Side-chain changes in a minibinder against a DUF1573 domain

The binder covers a surface of β-strands and adjoining loops on a DUF1573 domain-containing protein from Bacteroidota, where nonpolar side chains lie among polar and charged ones. It is a 63-residue minibinder that meets this surface with its second and third helices and nearby loops. All structures and all gains or losses in binding described here come from computation, and none has been checked by experiment.

Target sequence: MKQLTVLILAFVTFAFRQSPCEKISPEMHLEELKFNFGFLHQGEITFHDFMFTNTGDEPLIIQQADVSCKCTTVDYPKSPIKKSQKETIRVTFDSKTTIGRQERTVLLKSNALNSPVTLTFKCVVLKAK

Starting binder sequence: QPPSERERRRLEALLERYDPEAFRQIFAVGDPDFFPSEEEFLRLLRRFVRRELRRRRRRRAAQ

A model of the two together, with the target as the first chain:
Amino acid sequence: MKQLTVLILAFVTFAFRQSPCEKISPEMHLEELKFNFGFLHQGEITFHDFMFTNTGDEPLIIQQADVSCKCTTVDYPKSPIKKSQKETIRVTFDSKTTIGRQERTVLLKSNALNSPVTLTFKCVVLKAK
Amino acid sequence: QPPSERERRRLEALLERYDPEAFRQIFAVGDPDFFPSEEEFLRLLRRFVRRELRRRRRRRAAQ
């Protein structure tokens, strides 16, 4: 009786020593990481909006977007993105100086736990008449 | 013939009629690694053809 009561009391006190969760960094969750523009006539300018959510507990700040060529431009929110807030990253492709198969990348750098994030897109640029 | 094959033939016929140069180039670039499935190729082809037809309709309506 007394030894069982002591063991139960020790177990209860041990269970209550659990620390609260540590601060969690922001997390950038994207609905998709890849997009295919399909067929483009050379000279076309097109864009795609990559949807994302801050699924972390801290404000998300996108710091930089690195592209592999001047054909690609990226528009991203400059303000802090709140917990559970949804936003878009607009990737614009200008096919003026390209032909044939294109596979391009965007590297997103942020304060997120999962930084950096790589987006990719593909297309086929058809030669001008 | 399967419904997907009928749609593909219809899209190819439209493209060959309205943009034969694009038709030839698209056929020359067929690579299974770039289009991982026939379904993805068909989806992208459909999107391209629909966009071309919308542009032609807008041009006619703007006359």

Each design is compared with the parent sequence, the best one so far, and its changes are carried forward only if it comes out ahead in the prediction. Changes are always in the binder. The two chains share some residue labels, so keep track of which chain is meant.

Design 1. F48S, in helix 3, is predicted to weaken binding greatly. In the parent sequence, this phenylalanine rests against the target's F39, H41 and L126. With serine, the complex cannot be modelled reliably. A small hydroxyl side chain probably leaves bare the broad patch that the ring covers.

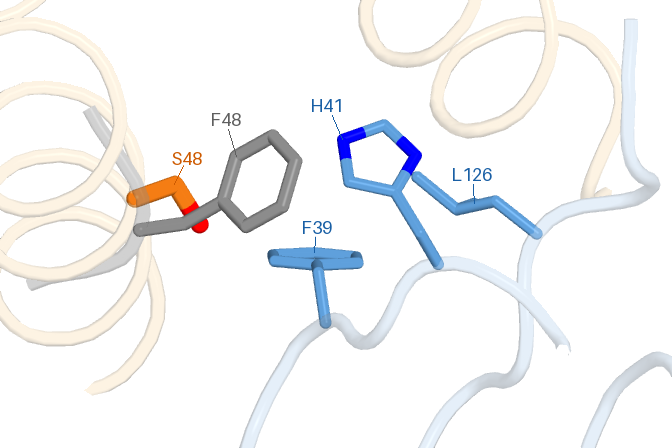
F48S laid onto the parent's pose beside target F39, H41 and L126, with the old side chain gray, the new one orange and target residues blue. The close-ups each come from a single predicted structure, whose polar contacts are dashed; the discussion ignores those that don't recur across predictions.

Design 2. D19Y with F34L comes out far behind in the prediction. Both positions are in loops: binder D19 hydrogen-bonds to target H41, and binder F34 lies against target R101, K122, C123 and V124. The variant has no dependable pose. Tyrosine removes a compact, charged acceptor and leucine offers less surface than a ring, so either could be responsible.

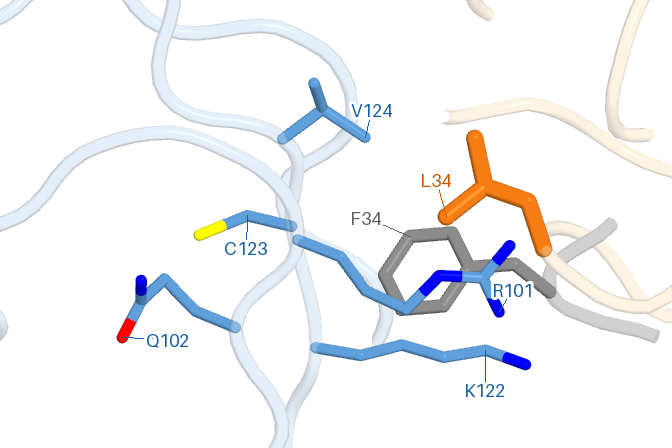
F34L with target R101, K122, C123 and V124.

Design 3. The pair F35M and F41Y is computed to be strongly unfavorable. Binder F35, in a loop, and F41, in helix 3, both contact target F39, and the altered binder finds no convincing placement. Exchanging a ring for a flexible chain, or adding a hydroxyl beside a nonpolar partner, may disturb this aromatic cluster.

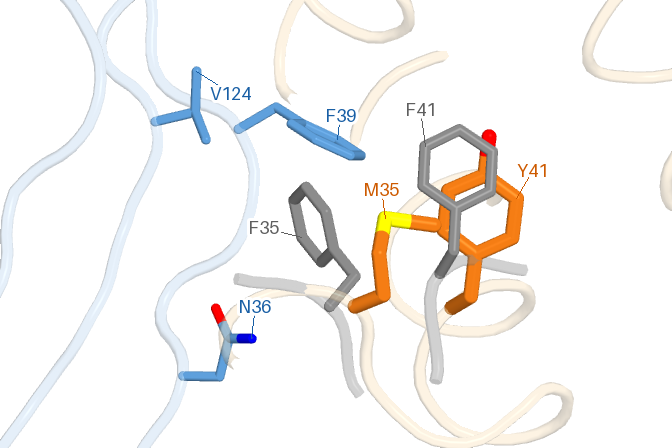
F35M and F41Y with target N36, F39 and V124.

Design 4. With I26Y and R47F, the binder is predicted to bind much worse. I26 in helix 2 fits against target F39 and L126, while R47 in helix 3 hydrogen-bonds to the backbone of target N36 and F37. The new binding position is uncertain. Tyrosine may be too bulky, and phenylalanine's side chain cannot donate arginine's hydrogen bonds.

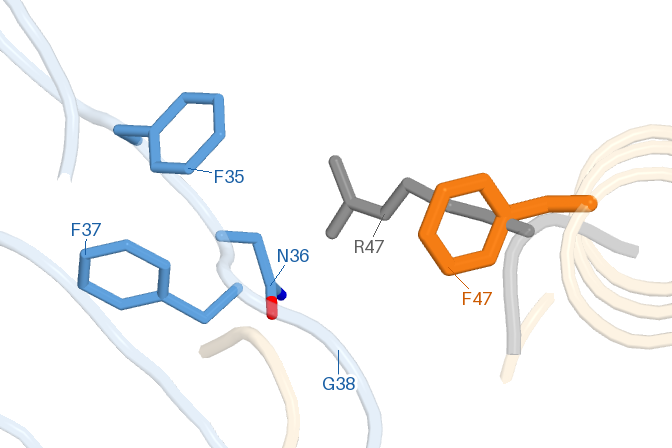
R47F superimposed on the parent's pose, near target N36, F37 and G38.

Design 5. L44A with F48M, both in helix 3, underperforms in silico. Binder L44 covers target N36 and G38, whereas alanine contacts target F39 instead. Methionine keeps the ring's contacts with target F39 and L126 but not with H41, which also loses its hydrogen bond from binder E52. Binder F34 gains a backbone hydrogen bond to target K122, and binder F35 reaches target G38. These gains apparently fail to offset the smaller side chains' reduced coverage.

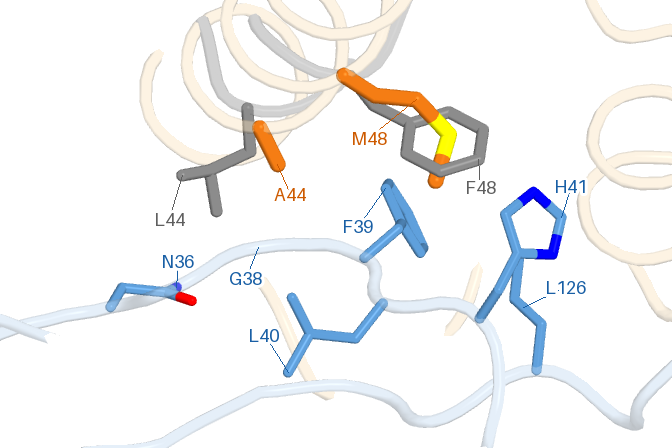
L44A and F48M with target N36, G38, F39, H41 and L126.

Design 6. L45K and R47I, also in helix 3, are predicted to weaken binding severely. Binder L45 only grazes target F39, and R47 bonds to the target backbone at N36 and F37. No trustworthy complex emerges. Lysine brings charge near a nonpolar patch and isoleucine has no side-chain donor, but their effects cannot be separated.

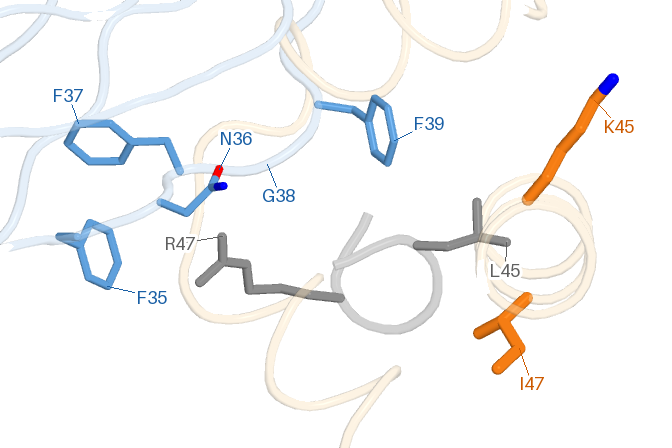
L45K and R47I overlaid on the parent's pose, with target N36, F37, G38 and F39.

Design 7. L44P with E52L falls far behind in the prediction. In the parent sequence, L44 sits on target N36 and G38, and E52 hydrogen-bonds to target H41 while lying near the like-charged target E44. The variant's pose is unresolved. Leucine would remove both that repulsion and the hydrogen bond, and proline, lacking a backbone NH, may distort helix 3.

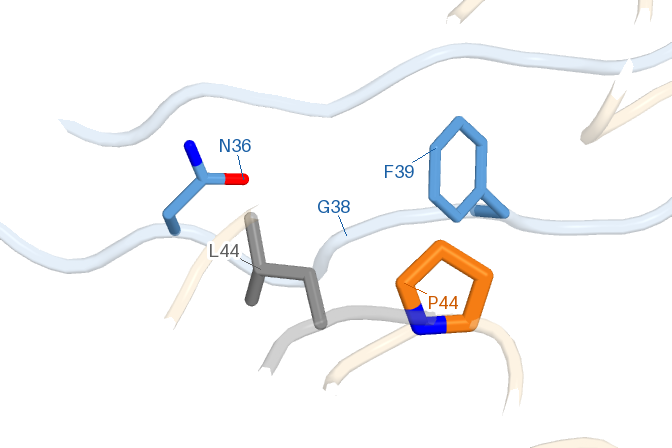
L44P placed on the parent's pose, next to target N36, G38 and F39.

Design 8. The single loop change F34D is computed to be unfavorable. The phenylalanine spreads across target R101, K122, C123 and V124, but aspartate only brushes R101 and V124. Despite the positive charges nearby, it forms no salt bridge. Arginine and lysine have long hydrocarbon stems, and this spot seems to favor a ring lying against them.

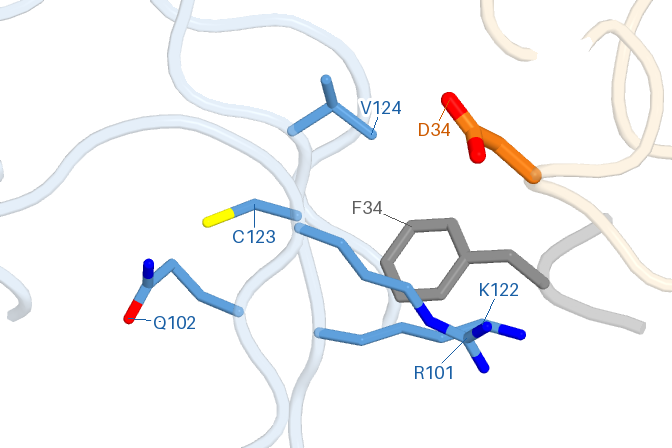
F34D with target R101, K122, C123 and V124.

Design 9. E21I with L44F is predicted to bind worse. Binder E21, in helix 2, touches target K129, and binder L44 touches target N36 and G38. The variant's placement is too uncertain to read new contacts from. Losing an acid beside a lysine and adding bulk against the target backbone are both plausible costs.

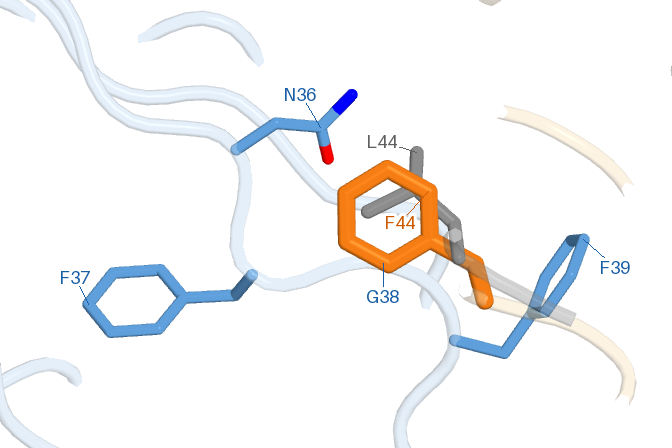
L44F with target N36, F37, G38 and F39.

Design 10. V29I with L44F underperforms in silico. V29, in helix 2, has no lasting target contact, while isoleucine reaches target R101 and V124 and bonds to R101 through its backbone. The new ring at position 44 extends leucine's footprint on target N36 and G38 to F37 and F39. Binder R55 also gains a hydrogen bond to target H41. These added contacts do not explain the result, though L44F is shared with design 9, which makes it a suspect.

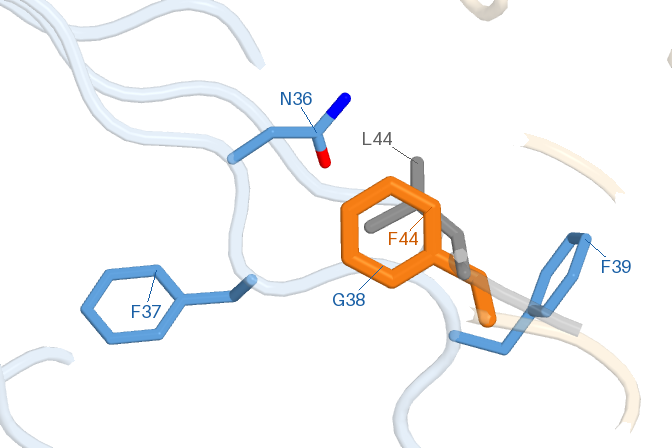
L44F, from the design that also carries V29I, beside target N36, F37, G38 and F39.

Design 11. The neighboring loop changes F34W and F35H come out behind in the prediction. The original rings contact the target's R101 and K122–V124 stretch (position 34) and F39 (position 35). No clear pose is found for the variant. Both replacements are aromatic, but tryptophan is larger and histidine more polar, so aromatic character alone seems insufficient.

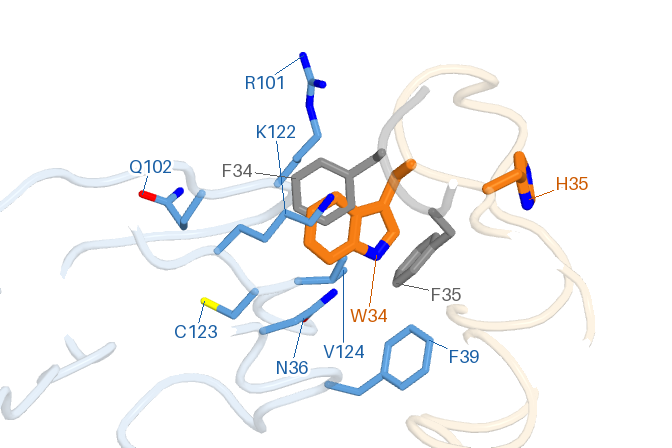
F34W and F35H with target F39, R101, K122, C123 and V124.

Design 12. D31F with L44R is predicted to weaken binding. Loop residue D31 forms a salt bridge with target R101, whereas phenylalanine holds no stable contact, although binder G30 gains a backbone bond to R101. Arginine at position 44 touches target F35 and G38 and bonds to the backbone of target N36. The new hydrogen bonds may not repay the loss of the charge pair and of leucine's nonpolar cover.

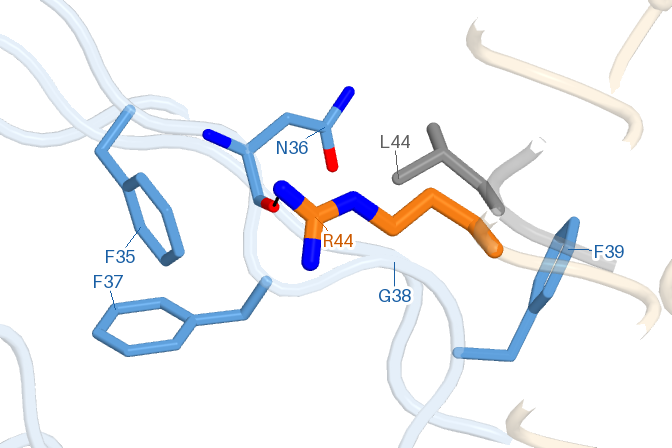
L44R with target F35, N36, F37 and G38.

Design 13. V29Q with R47N is computed to be unfavorable. Glutamine adds a hydrogen bond to target R101, but asparagine, probably too short, loses arginine's hold on the backbone of target N36 and F37. The binder also shifts. Its R17 now bonds to the backbone of target K129, and its Y18 meets target H41 and L126. Meanwhile, binder D19 releases H41, and binder Q25 loses target L126 and its bond to K127. The rearrangement appears to be a poor trade.

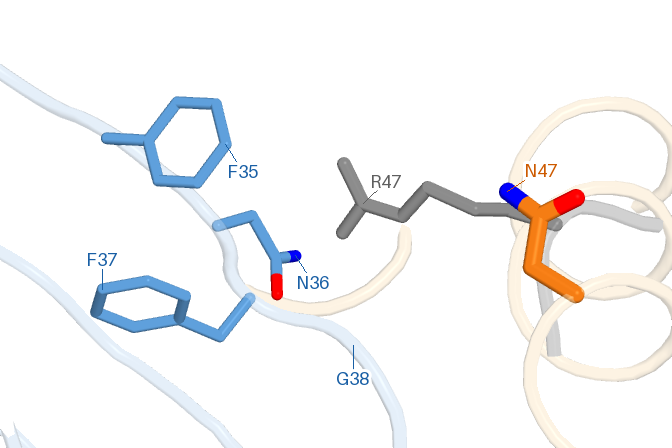
R47N with target N36, F37 and G38.

Design 14. D19N with V29L is predicted to bind better. Asparagine retains only a faint contact with target H41, where aspartate makes a hydrogen bond. Leucine, unlike valine, reaches target V124, and its backbone bonds to target R101. Binder F34 gains a backbone bond to target K122, and binder E52 is no longer close to target E44. Better nonpolar cover of V124 may help, but isoleucine makes similar contacts in design 10, and neither change here is tested alone. Both enter the parent sequence.

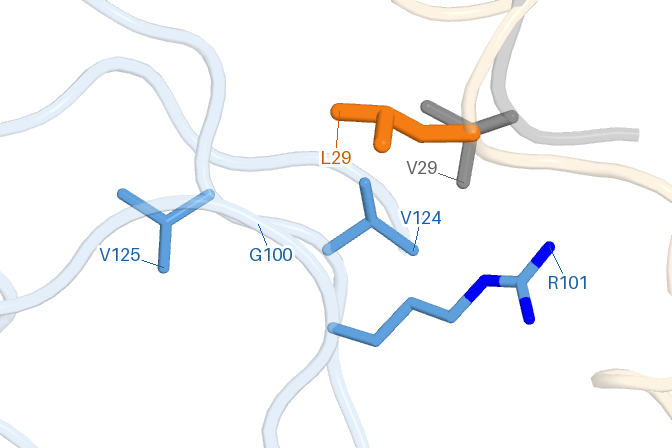
V29L with target G100, R101, V124 and V125.

Design 15. A22E with R51K underperforms by a wide margin in silico. A22, in helix 2, scarcely meets target H41 and L126, while glutamate contacts both and hydrogen-bonds to H41. In helix 3, lysine keeps arginine's salt bridge with target E44 but loses its bond to the backbone of target F39. Binder R47's bond to target N36 and E52's packing against target H41 also disappear. Burying an acid beside L126, or loosening helix 3, could account for the drop.

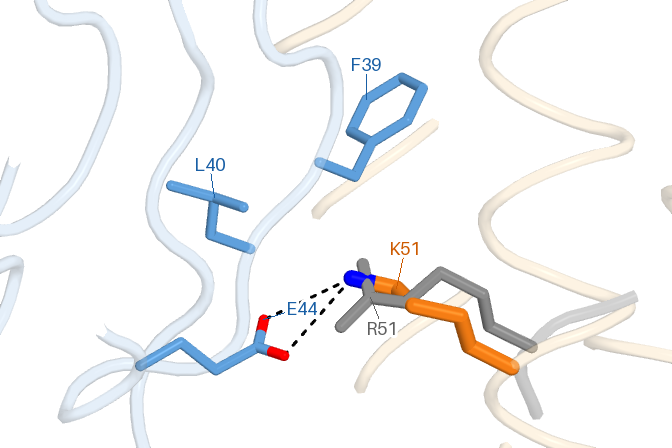
R51K with target F39, L40 and E44.

Design 16. I26V with R56A comes out ahead in the prediction. Valine, one carbon smaller, keeps isoleucine's contacts with target F39 and L126. Position 56, in helix 3, has no consistent target contact before or after. Binder D31's salt bridge with target R101 and R47's bond to the backbone of target N36 are actually lost, so the contacts do not explain the gain. Both changes are carried forward.

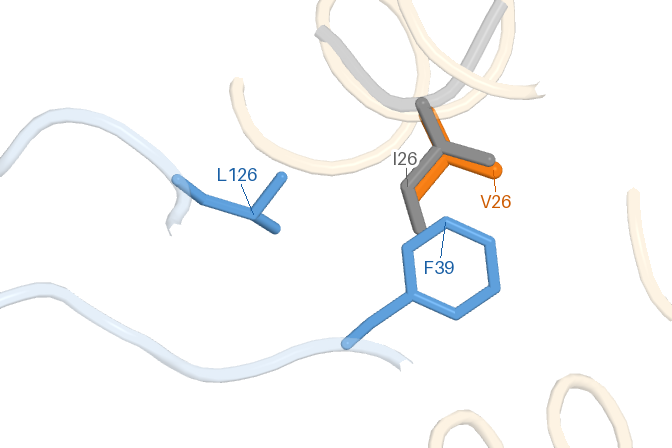
I26V with target F39 and L126.

Design 17. F48L with E52H is predicted to bind far worse. Binder F48 spans target F39, H41 and L126, and binder E52 hydrogen-bonds to H41. The variant cannot be positioned with confidence. Histidine may be a poor substitute for the acid, and the result also fits designs 1 and 5, where smaller side chains replace the ring at position 48.

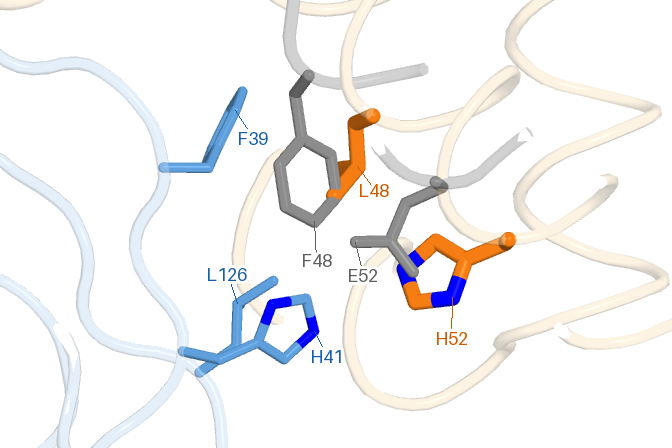
F48L and E52H with target F39, H41 and L126.

Design 18. P36D, in the loop before helix 3, is computed to be strongly favorable. Proline makes only glancing contact with target N36. Aspartate hydrogen-bonds to it and forms salt bridges with target K34 and K122, while binder F35 gains contact with target G38, K122 and C123. The acid probably complements the lysines, and removing proline may let the loop settle closer. This change stands alone, so it earns the credit, and it joins the parent sequence.

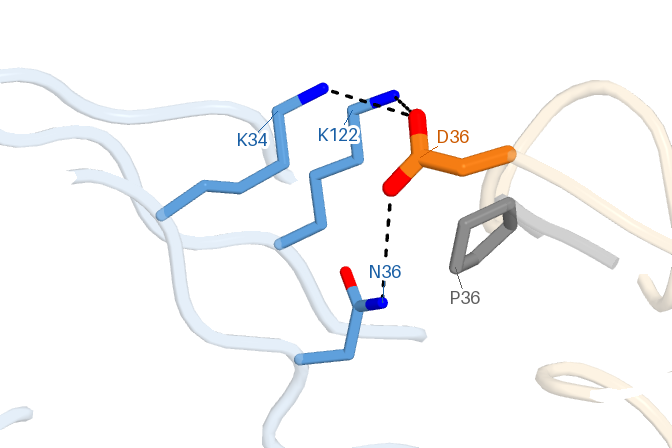
P36D with target K34, N36 and K122.

Design 19. Q25F with D36W is predicted to weaken binding. In helix 2, phenylalanine keeps glutamine's contacts with target L126 and K127 but cannot bond to the K127 backbone. Tryptophan lies against target K34, F35, N36 and K122, without aspartate's salt bridges or hydrogen bond. Binder E21, V26 and F35 also lose touch with target K129, L126 and K122, respectively. Bulk seems a poor replacement for these polar interactions, and the parent sequence is retained.

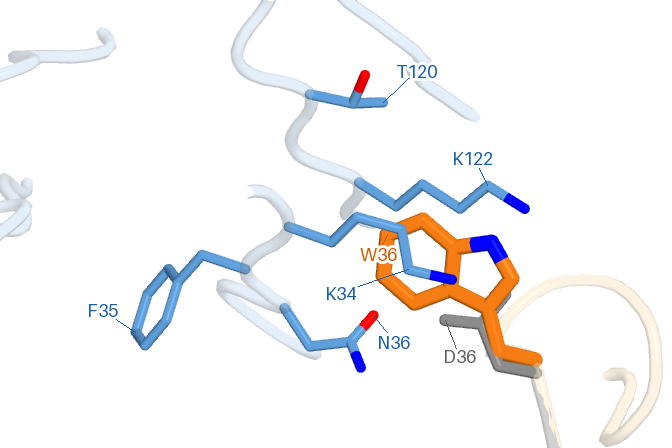
D36W with target K34, F35, N36 and K122.

The best sequence overall is design 18, which carries D19N, I26V, V29L, P36D and R56A. It is predicted to bind far better than the starting binder, and its interface is modelled with confidence.

Final binder sequence: QPPSERERRRLEALLERYNPEAFRQVFALGDPDFFDSEEEFLRLLRRFVRRELRRARRRRAAQ

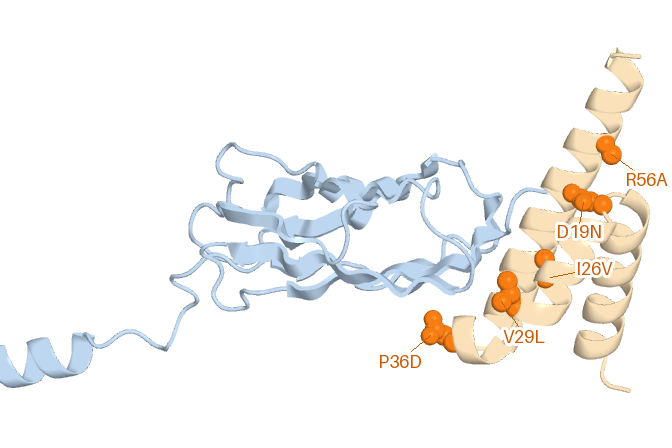
The final complex, with the target pale blue, the binder pale orange and side chains that differ from the start as orange spheres.

The predictions favor nonpolar cover over the target's F39, V124 and L126, surrounded by well-matched polar groups. The clearest evidence comes from single changes: phenylalanine at binder position 48 over target F39, H41 and L126, phenylalanine at 34 against target R101, K122 and V124, and aspartate at 36 between target K34 and K122.

Paired changes give less certain support to the rest. They favor keeping the binder's F35 and F41 against target F39, with moderately sized aliphatic side chains at 26, 29, 44 and 45. Around these, binder Q25 and R47 bond to the target backbone, D31 and R51 pair with target R101 and E44, and E52 bonds to target H41.

The predictions argue against shrinking the rings at 34 and 48, putting proline in helix 3, or trading paired polar groups for hydrophobic bulk. A nearby opposite charge is not reason enough to add an acid: aspartate is computed to help at 36, where it reaches the lysines, and to hurt at 34, where it displaces a closely fitting ring.